Mutating an antibody against a Listeria seeligeri protein

The target is an immunoglobulin-like domain-containing protein from Listeria seeligeri.

Target sequence: MTTGTVLLDNRVATKLTANIYNLASDQTVSRQAGTDIACVKIYVNGELKRQTNVVDGAYGIYAKDVTTKVSDEVVIVGYSSQGYECNCVIVPVSNEV

Starting antibody Fv, with each chain numbered sequentially: VH: EVQLVESGGGLVQPGGSLRLSCAASGFDFDDSYMHWVRQAPGKGLEWVAYIIPEYDLTDYADSVKGRFTISADTSKNTAYLQMNSLRAEDTAVYYCSRTPLYLDWDESDIYWGQGTLVTVSS VL: DIQMTQSPSSLSASVGDRVTITCRASQAIHKLFAWYQQKPGKAPKLLIYAADRLESGVPSRFSGSGSGTDFTLTISSLQPEDFATYYCQSLYSRGTFGQGTKVEIK

Predicted complex (target, then binder):
Amino acid sequence: MTTGTVLLDNRVATKLTANIYNLASDQTVSRQAGTDIACVKIYVNGELKRQTNVVDGAYGIYAKDVTTKVSDEVVIVGYSSQGYECNCVIVPVSNEV
Amino acid sequence: EVQLVESGGGLVQPGGSLRLSCAASGFDFDDSYMHWVRQAPGKGLEWVAYIIPEYDLTDYADSVKGRFTISADTSKNTAYLQMNSLRAEDTAVYYCSRTPLYLDWDESDIYWGQGTLVTVSS
Amino acid sequence: DIQMTQSPSSLSASVGDRVTITCRASQAIHKLFAWYQQKPGKAPKLLIYAADRLESGVPSRFSGSGSGTDFTLTISSLQPEDFATYYCQSLYSRGTFGQGTKVEIK
Repeated sequence: MTTGTVLLDNRVATKLTANIYNLASDQTVSRQAGTDIACVKIYVNGELKRQTNVVDGAYGIYAKDVTTKVSDEVVIVGYSSQGYECNCVIVPVSNEV
Repeated sequence: EVQLVESGGGLVQPGGSLRLSCAASGFDFDDSYMHWVRQAPGKGLEWVAYIIPEYDLTDYADSVKGRFTISADTSKNTAYLQMNSLRAEDTAVYYCSRTPLYLDWDESDIYWGQGTLVTVSS
Repeated sequence: DIQMTQSPSSLSASVGDRVTITCRASQAIHKLFAWYQQKPGKAPKLLIYAADRLESGVPSRFSGSGSGTDFTLTISSLQPEDFATYYCQSLYSRGTFGQGTKVEIK
């Protein structure tokens, strides 16, 4: 990517957010990731399921096949380019038809 | 300045009902997990329920499912716990607690109230 | 549900001792982990969040560490005001707690 990023402070650089995942209508968990976060991984009930790269401060990770119940405990974990865990965020799961 | 103030505790007979309130200020109420956590006399902390007020998304501990209902009124920044079919083992101090939807490097944004006592006895 | 198992259930220590309390989660919980101190009649007081971040206003003798399933609270030099019960908590949506560790005067 050729887009420059201005770092304001550590909280902006490692910020990680996620949408609430609606089983009835959603297919991906997505949102914003700070400039220090190079990739994100999705964990469901403690198991790593998938990862994707952060592009231009954003990510999208397909979740339809790995998140199937409202009771699933879903977390997005952000990692630096050096592999350090930068931040994580709970993904609440709903099923609103 | 953050405040969480619980109220509504008291003495109630087994099988009775009671409604707790948690009045909140100083943070984004809608963009929160609002929790109830209880502690029986001489015992540890037990998570009871949460609500995410913006989405009315709730969950409960197995020990209270079907008897307790958590709700929120975003116009009043207040969470509620409706407790029905109360049992002696529900006797506890009930705390209101807030956690954010994500953790930050510099701030926890985790808050607790002072608790309200519920006593269930004949 | 994530079960949190603390060890030990209690310990006796003297002022100045280094104290270590551990907590094990039943599954990996990443940095979604907190330590609390509680004194009788008071609400829990947050000490450590995100596994290893010190809450504002908490003395630097407290520290947290851990990865995966195993987490540790360390008090580097125990002070008289540190005799209390300590709880770990998962910061998942269902924020489950360990059973507590009581730190008593030897």

All structures and binding effects here come from computation, not from experiment.

1. What do VH D104T, VL D52S and VL Y92T do to the starting design? Result: Predicted affinity rises, and all three are kept. VH Thr104 still touches target Arg11 but gives up the aspartate's salt bridge. VL Thr92 stays against target Glu73 while losing the tyrosine's reach to Val75 and Ile90. VL position 52 has no steady contact either way. These lost contacts do not explain the gain, and no single mutation can be credited.

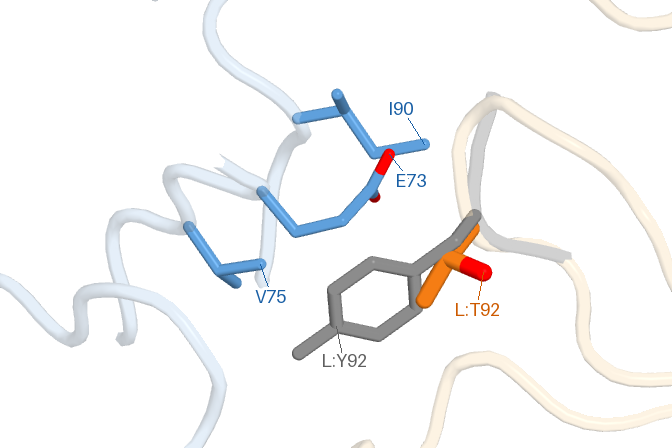
VL Y92T near target Glu73, Val75 and Ile90, with the old side chain gray, the new one orange and target residues blue. Throughout, dashed lines are the polar contacts of just the one model drawn; the description keeps to bonds found in a majority of the models.

2. How does the new best design respond to VH Y55R, VL L32F and VL R53H? Result: It underperforms badly in silico. VL Phe32 extends the leucine's contact with target Val75 and Cys88 to Val89 and Ile90. VH Arg55 still meets target Ile20, though a charged group may suit that hydrophobic neighbor poorly. VL position 53 remains outside the interface.

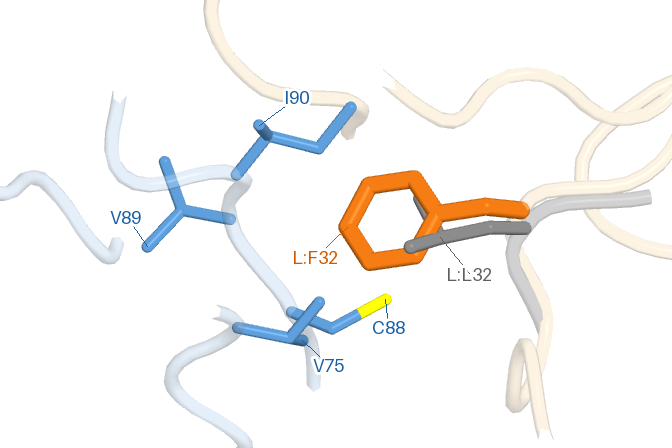
VL L32F beside target Val75, Cys88, Val89 and Ile90.

3. What about VH T58A with VL R53K? Result: The pair is predicted to be helpful and joins the best design so far. Neither position, in CDR-H2 and CDR-L2 respectively, engages the target steadily before or after, so contacts offer no explanation.

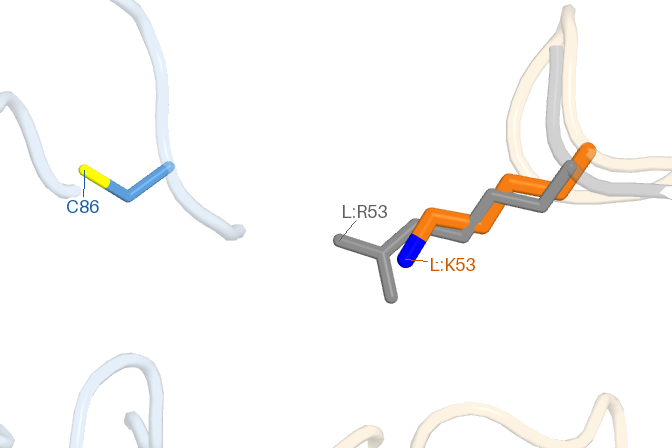
VL R53K, shown with target Cys86.

4. What follows from VL R94L, in CDR-L3? Result: Predicted affinity falls. Both side chains only graze target Glu73, but leucine removes a positive charge near that acid, which may cost some electrostatic attraction.

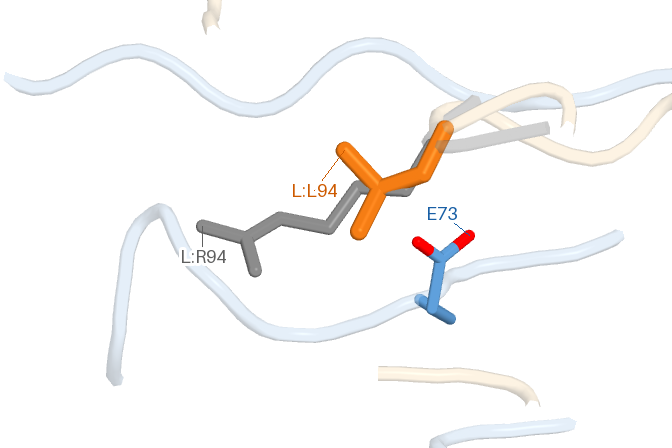
VL R94L near target Glu73.

5. How do VH Y102N and L103W fare in CDR-H3? Result: They are predicted to be harmless but bring no gain, and are not kept. VH Tyr102 rests on target Thr17 and Val89 and hydrogen-bonds to Arg31 and the Ala18 backbone, whereas asparagine just brushes Thr17. VH Trp103 loses the backbone hydrogen bond to target Asn87. Why these losses cost so little is unclear.

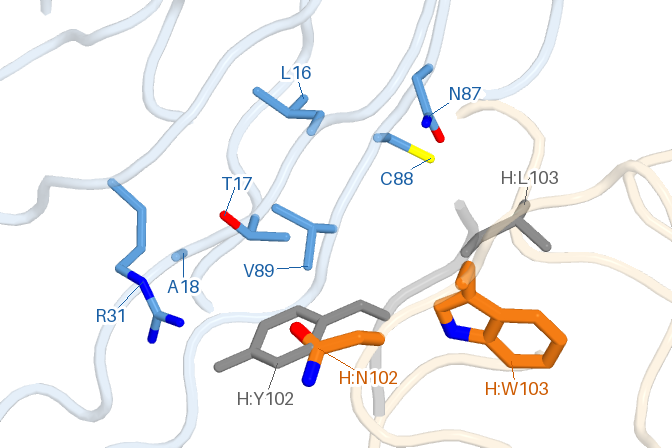
VH Y102N and L103W among target Leu16, Thr17, Ala18, Arg31, Asn87, Cys88 and Val89.

6. What happens with VH L57E, VH D106T and VL S93P? Result: A large predicted loss. VH Glu57 gives up the leucine's contact with target Pro92, touches Ile20 and brings its negative charge near Glu96. VL Pro93 trades the serine's hydrogen bonds to target Glu73 for contact with Ile90. VH position 106 stays against target Arg11. Repulsion and lost hydrogen bonds may both contribute.

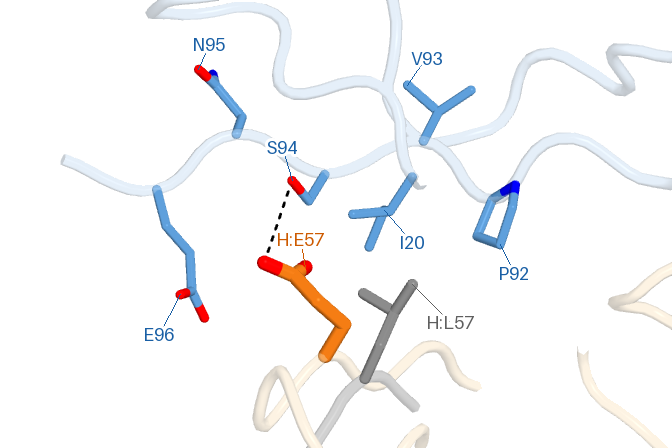
VH L57E near target Ile20 and Pro92 through Glu96.

7. Does VH Y55F, in CDR-H2, make a difference? Result: It is expected to hurt considerably. The ring still lies against target Ile20, while nearby VH Leu57 shifts from target Ser94 toward Ile20. Only a hydroxyl is removed, so that group appears to matter, although no hydrogen bond from it is evident.

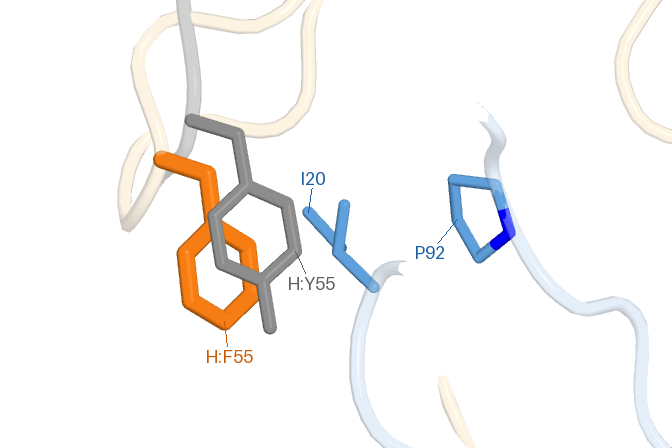
VH Y55F beside target Ile20 and Pro92.

8. How does VL Q27H combine with VL T92D? Result: Predicted affinity falls sharply. VL His27 keeps the glutamine's contacts with target Asn45 and Gly46 and adds Glu73. VL Asp92 puts an acid beside that glutamate, and VL Ser93 loses its hydrogen bonds to it. Charge repulsion is a plausible cause.

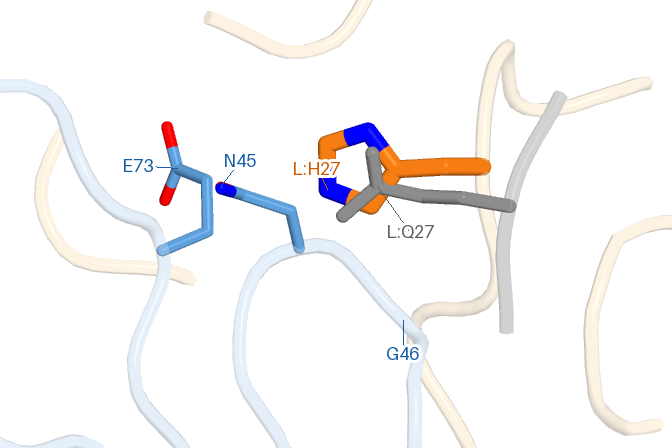
VL Q27H with target Asn45, Gly46 and Glu73.

9. What comes of VH L57M, VH T104L and VL L91W? Result: The trio underperforms by a wide margin in silico. VH Met57 adds target Ile20 and Val93 to the leucine's contacts, and VL position 91 still only skims target Ile90. VH Leu104 meets target Lys15 instead of Arg11, while VH Leu103 loses its backbone hydrogen bond to target Asn87, perhaps because the loop shifts.

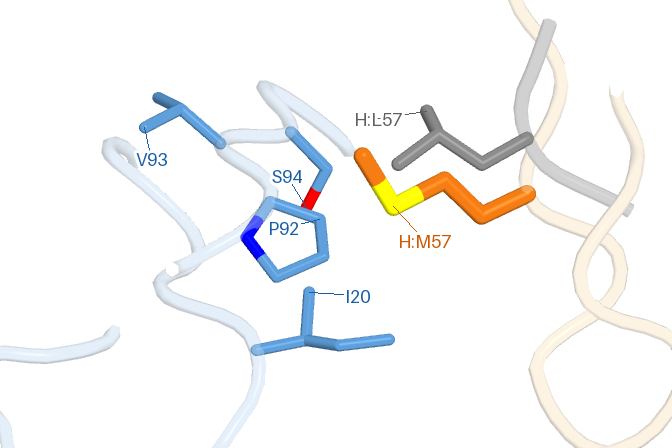
VH L57M beside target Ile20, Pro92, Val93 and Ser94.

10. What is the effect of VH I52F, VH T104W and VL R94H? Result: They are predicted to be harmful. VH Phe52 reaches target Ile20 as well as Pro92, but VH Leu57 loses Pro92. VH Trp104 leans on target Arg11 and Lys15, and VH Glu107 gains a salt bridge to Arg11. VL His94 remains marginal to target Glu73, and losing the arginine's charge may outweigh the added contacts, in line with trial 4.

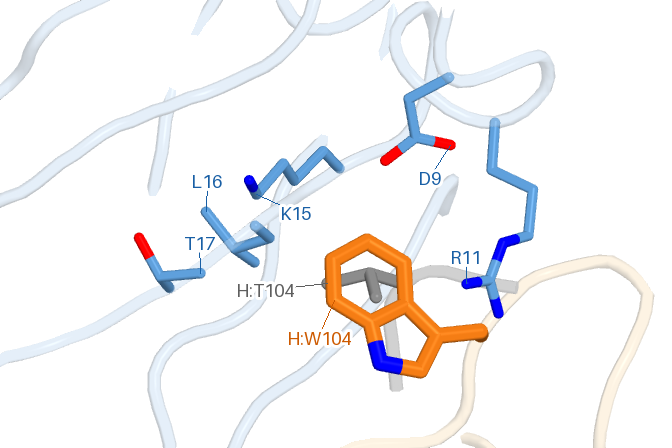
VH T104W near target Asp9, Arg11, Lys15, Leu16 and Thr17.

11. What does VL S93P do alone? Result: A predicted loss. Proline has neither a hydroxyl nor a backbone NH, so the hydrogen bonds to target Glu73 vanish, and new contact with target Ile90 apparently fails to compensate. The drop is smaller than in trial 6, suggesting that the VH mutations there added harm.

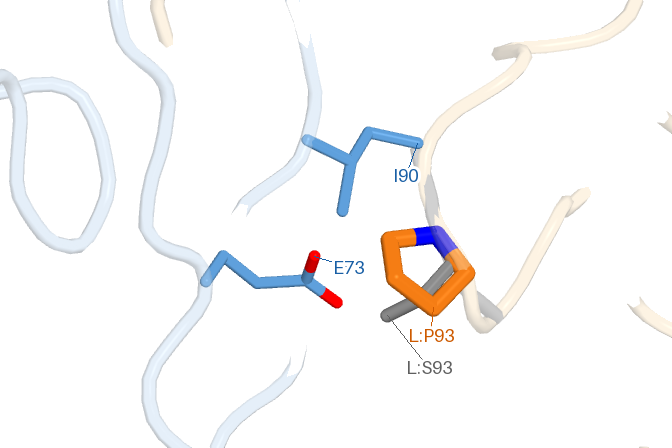
VL S93P with target Glu73 and Ile90.

12. How about VH T104E with VL L32I? Result: Predicted affinity falls steeply. VH Glu104 only brushes target Arg11 and Lys15, forming no salt bridge. VL Ile32 keeps target Val75 and Cys88 and adds Ile90, but VL Ser93 loses its backbone hydrogen bond to target Glu73, which may account for part of the drop.

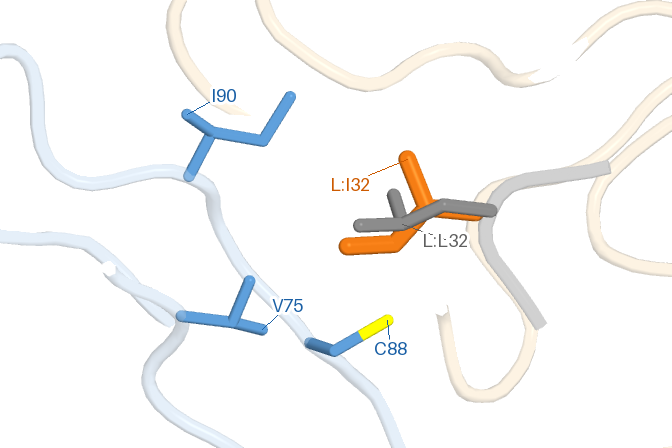
VL L32I beside target Val75, Cys88 and Ile90.

13. Where do VH Y33I, VL L91F and VL S93G lead? Result: To a large predicted loss. VL Gly93 makes none of the serine's hydrogen bonds to target Glu73, a likely cost. VH Ile33 and VL Phe91 touch target Ile90 only lightly, like their predecessors. New salt bridges from VH Glu107 and Asp109 to target Arg11 do not rescue the design.

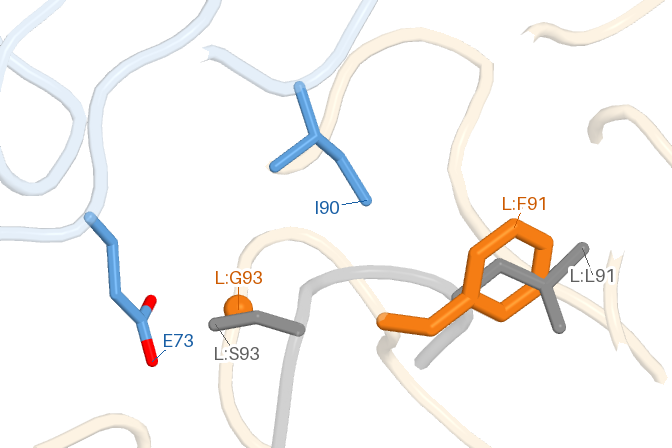
VL S93G and L91F near target Glu73 and Ile90.

14. What changes with VH L57Y, VH Y102D and VL A28Y? Result: The set is expected to hurt greatly. VH Tyr57 gains a hydrogen bond to the target Val93 backbone, and VL Tyr28 stays against target Gly46. VH Asp102 exchanges hydrogen bonds with target Ala18 and Arg31 for bonding to the Leu16 backbone, and VL Ser93's side chain lets go of target Glu73. Given trial 5, losing VH Tyr102 may not be the whole explanation.

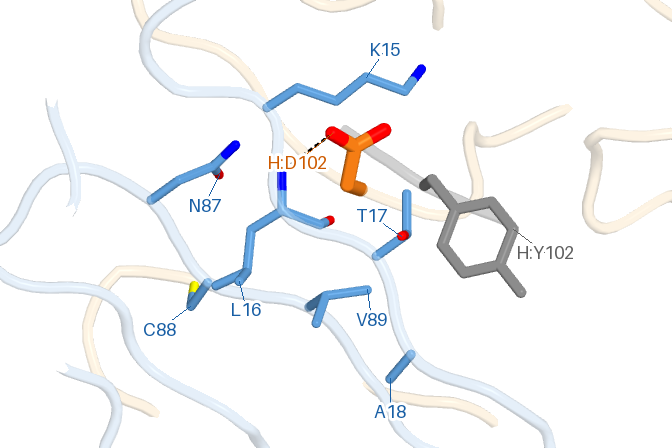
VH Y102D among target Lys15 through Ala18 and Asn87 through Val89.

15. How do VH Y55I, VH T104A and VL T92N perform? Result: They underperform severely in silico. VH Ile55 keeps target Ile20, but VH Ala104 has no steady contact and VL Asn92 only grazes target Glu73 and Ile90. VH Leu57 leaves target Pro92 and Ser94, and VH Leu103 loses its bond to target Asn87. Removing VH Tyr55 is a likely contributor.

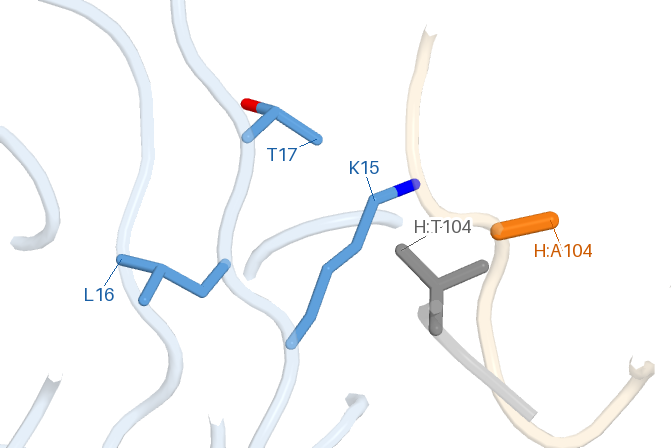
VH T104A near target Lys15, Leu16 and Thr17.

16. What if VH Y55K is paired with VH L57M? Result: Predicted affinity drops markedly. VH Lys55 remains on target Ile20, and VH Met57 again spreads to target Ile20 and Val93, while VL Ser93 loses its backbone bond to target Glu73. As with the other replacements for VH Tyr55, merely touching Ile20 seems insufficient.

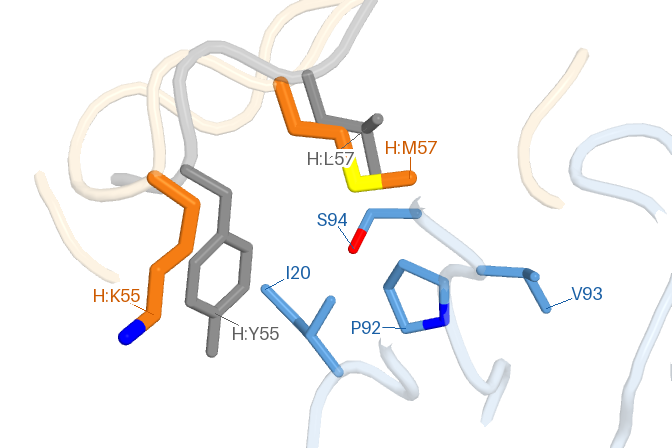
VH L57M and Y55K beside target Ile20, Pro92, Val93 and Ser94.

17. What does VH L101I do in CDR-H3? Result: It is predicted to be harmful. The leucine skims target Val89, and isoleucine skims Ile90 too. Such light contacts explain little, though branching closer to the backbone might disturb the loop.

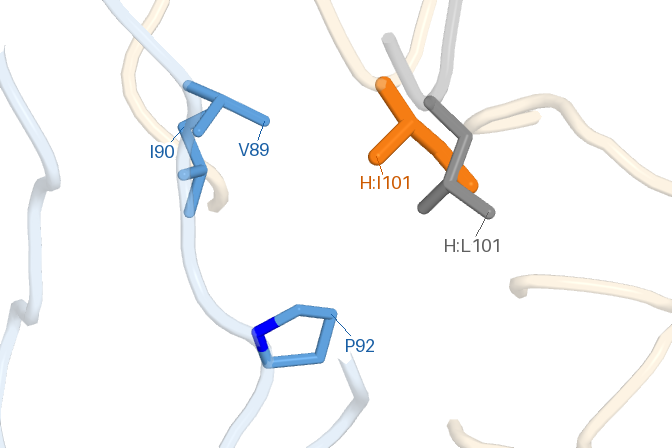
VH L101I near target Val89, Ile90 and Pro92.

18. What does VH L103P do in the same loop? Result: A predicted gain, and the mutation is kept. The backbone hydrogen bond to target Asn87 survives, presumably through the carbonyl. Proline's ring may hold the loop in a shape suited to binding.

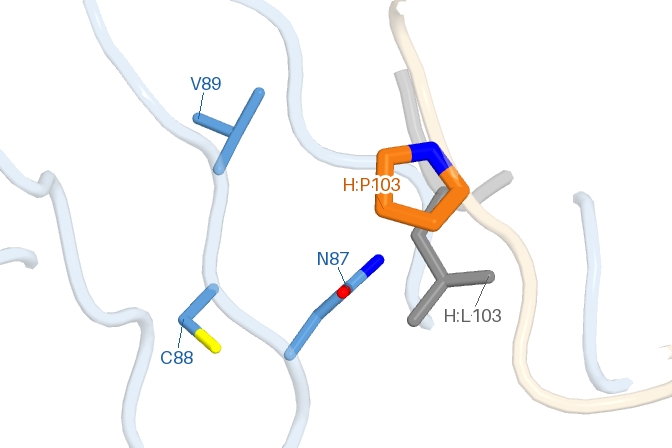
VH L103P beside target Asn87, Cys88 and Val89.

The best design overall carries VH T58A, L103P and D104T with VL D52S, R53K and Y92T. It far outperforms the starting design in silico, and its interface is modelled with confidence.

Final sequence: VH: EVQLVESGGGLVQPGGSLRLSCAASGFDFDDSYMHWVRQAPGKGLEWVAYIIPEYDLADYADSVKGRFTISADTSKNTAYLQMNSLRAEDTAVYYCSRTPLYPTWDESDIYWGQGTLVTVSS VL: DIQMTQSPSSLSASVGDRVTITCRASQAIHKLFAWYQQKPGKAPKLLIYAASKLESGVPSRFSGSGSGTDFTLTISSLQPEDFATYYCQSLTSRGTFGQGTKVEIK

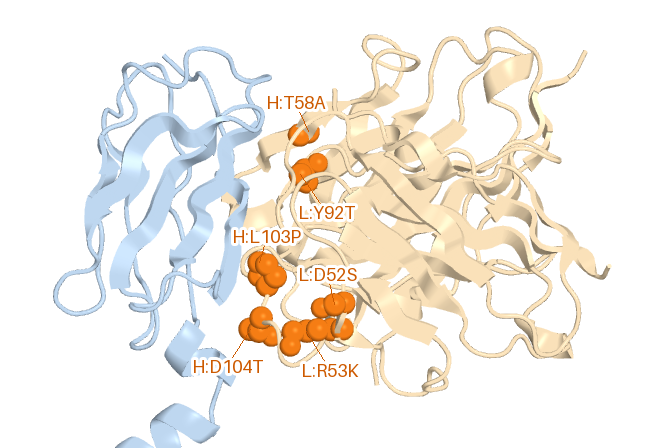
The final complex, with the target pale blue, the antibody pale orange and side chains that differ from the start as orange spheres.

What does this target want from a binder? The predictions favor tyrosine at VH 55 against target Ile20, with hydrophobic VH Ile52 and Leu57 on target Pro92. In CDR-H3, they favor leucine at VH 101 and proline at VH 103, which joins VH Trp105 in hydrogen-bonding to target Asn87. VH Thr104 sits by target Arg11 without needing a salt bridge, and VH Tyr102 bonds to target Arg31 but may be replaceable.

VL His30 and Leu32 cover the largely hydrophobic patch of target Tyr43, Val75, Val77 and Cys88. Around target Glu73, the predictions favor small, neutral VL Thr92, hydrogen-bonding VL Ser93 and positively charged VL Arg94.

They argue against replacing VH Tyr55, even with phenylalanine, or removing VL Ser93's hydrogen bonds. Acids near target Glu73 or Glu96 also look unfavorable, though they were tried only in combinations. Extra contacts alone are a poor guide, since many designs that gained them lost predicted affinity.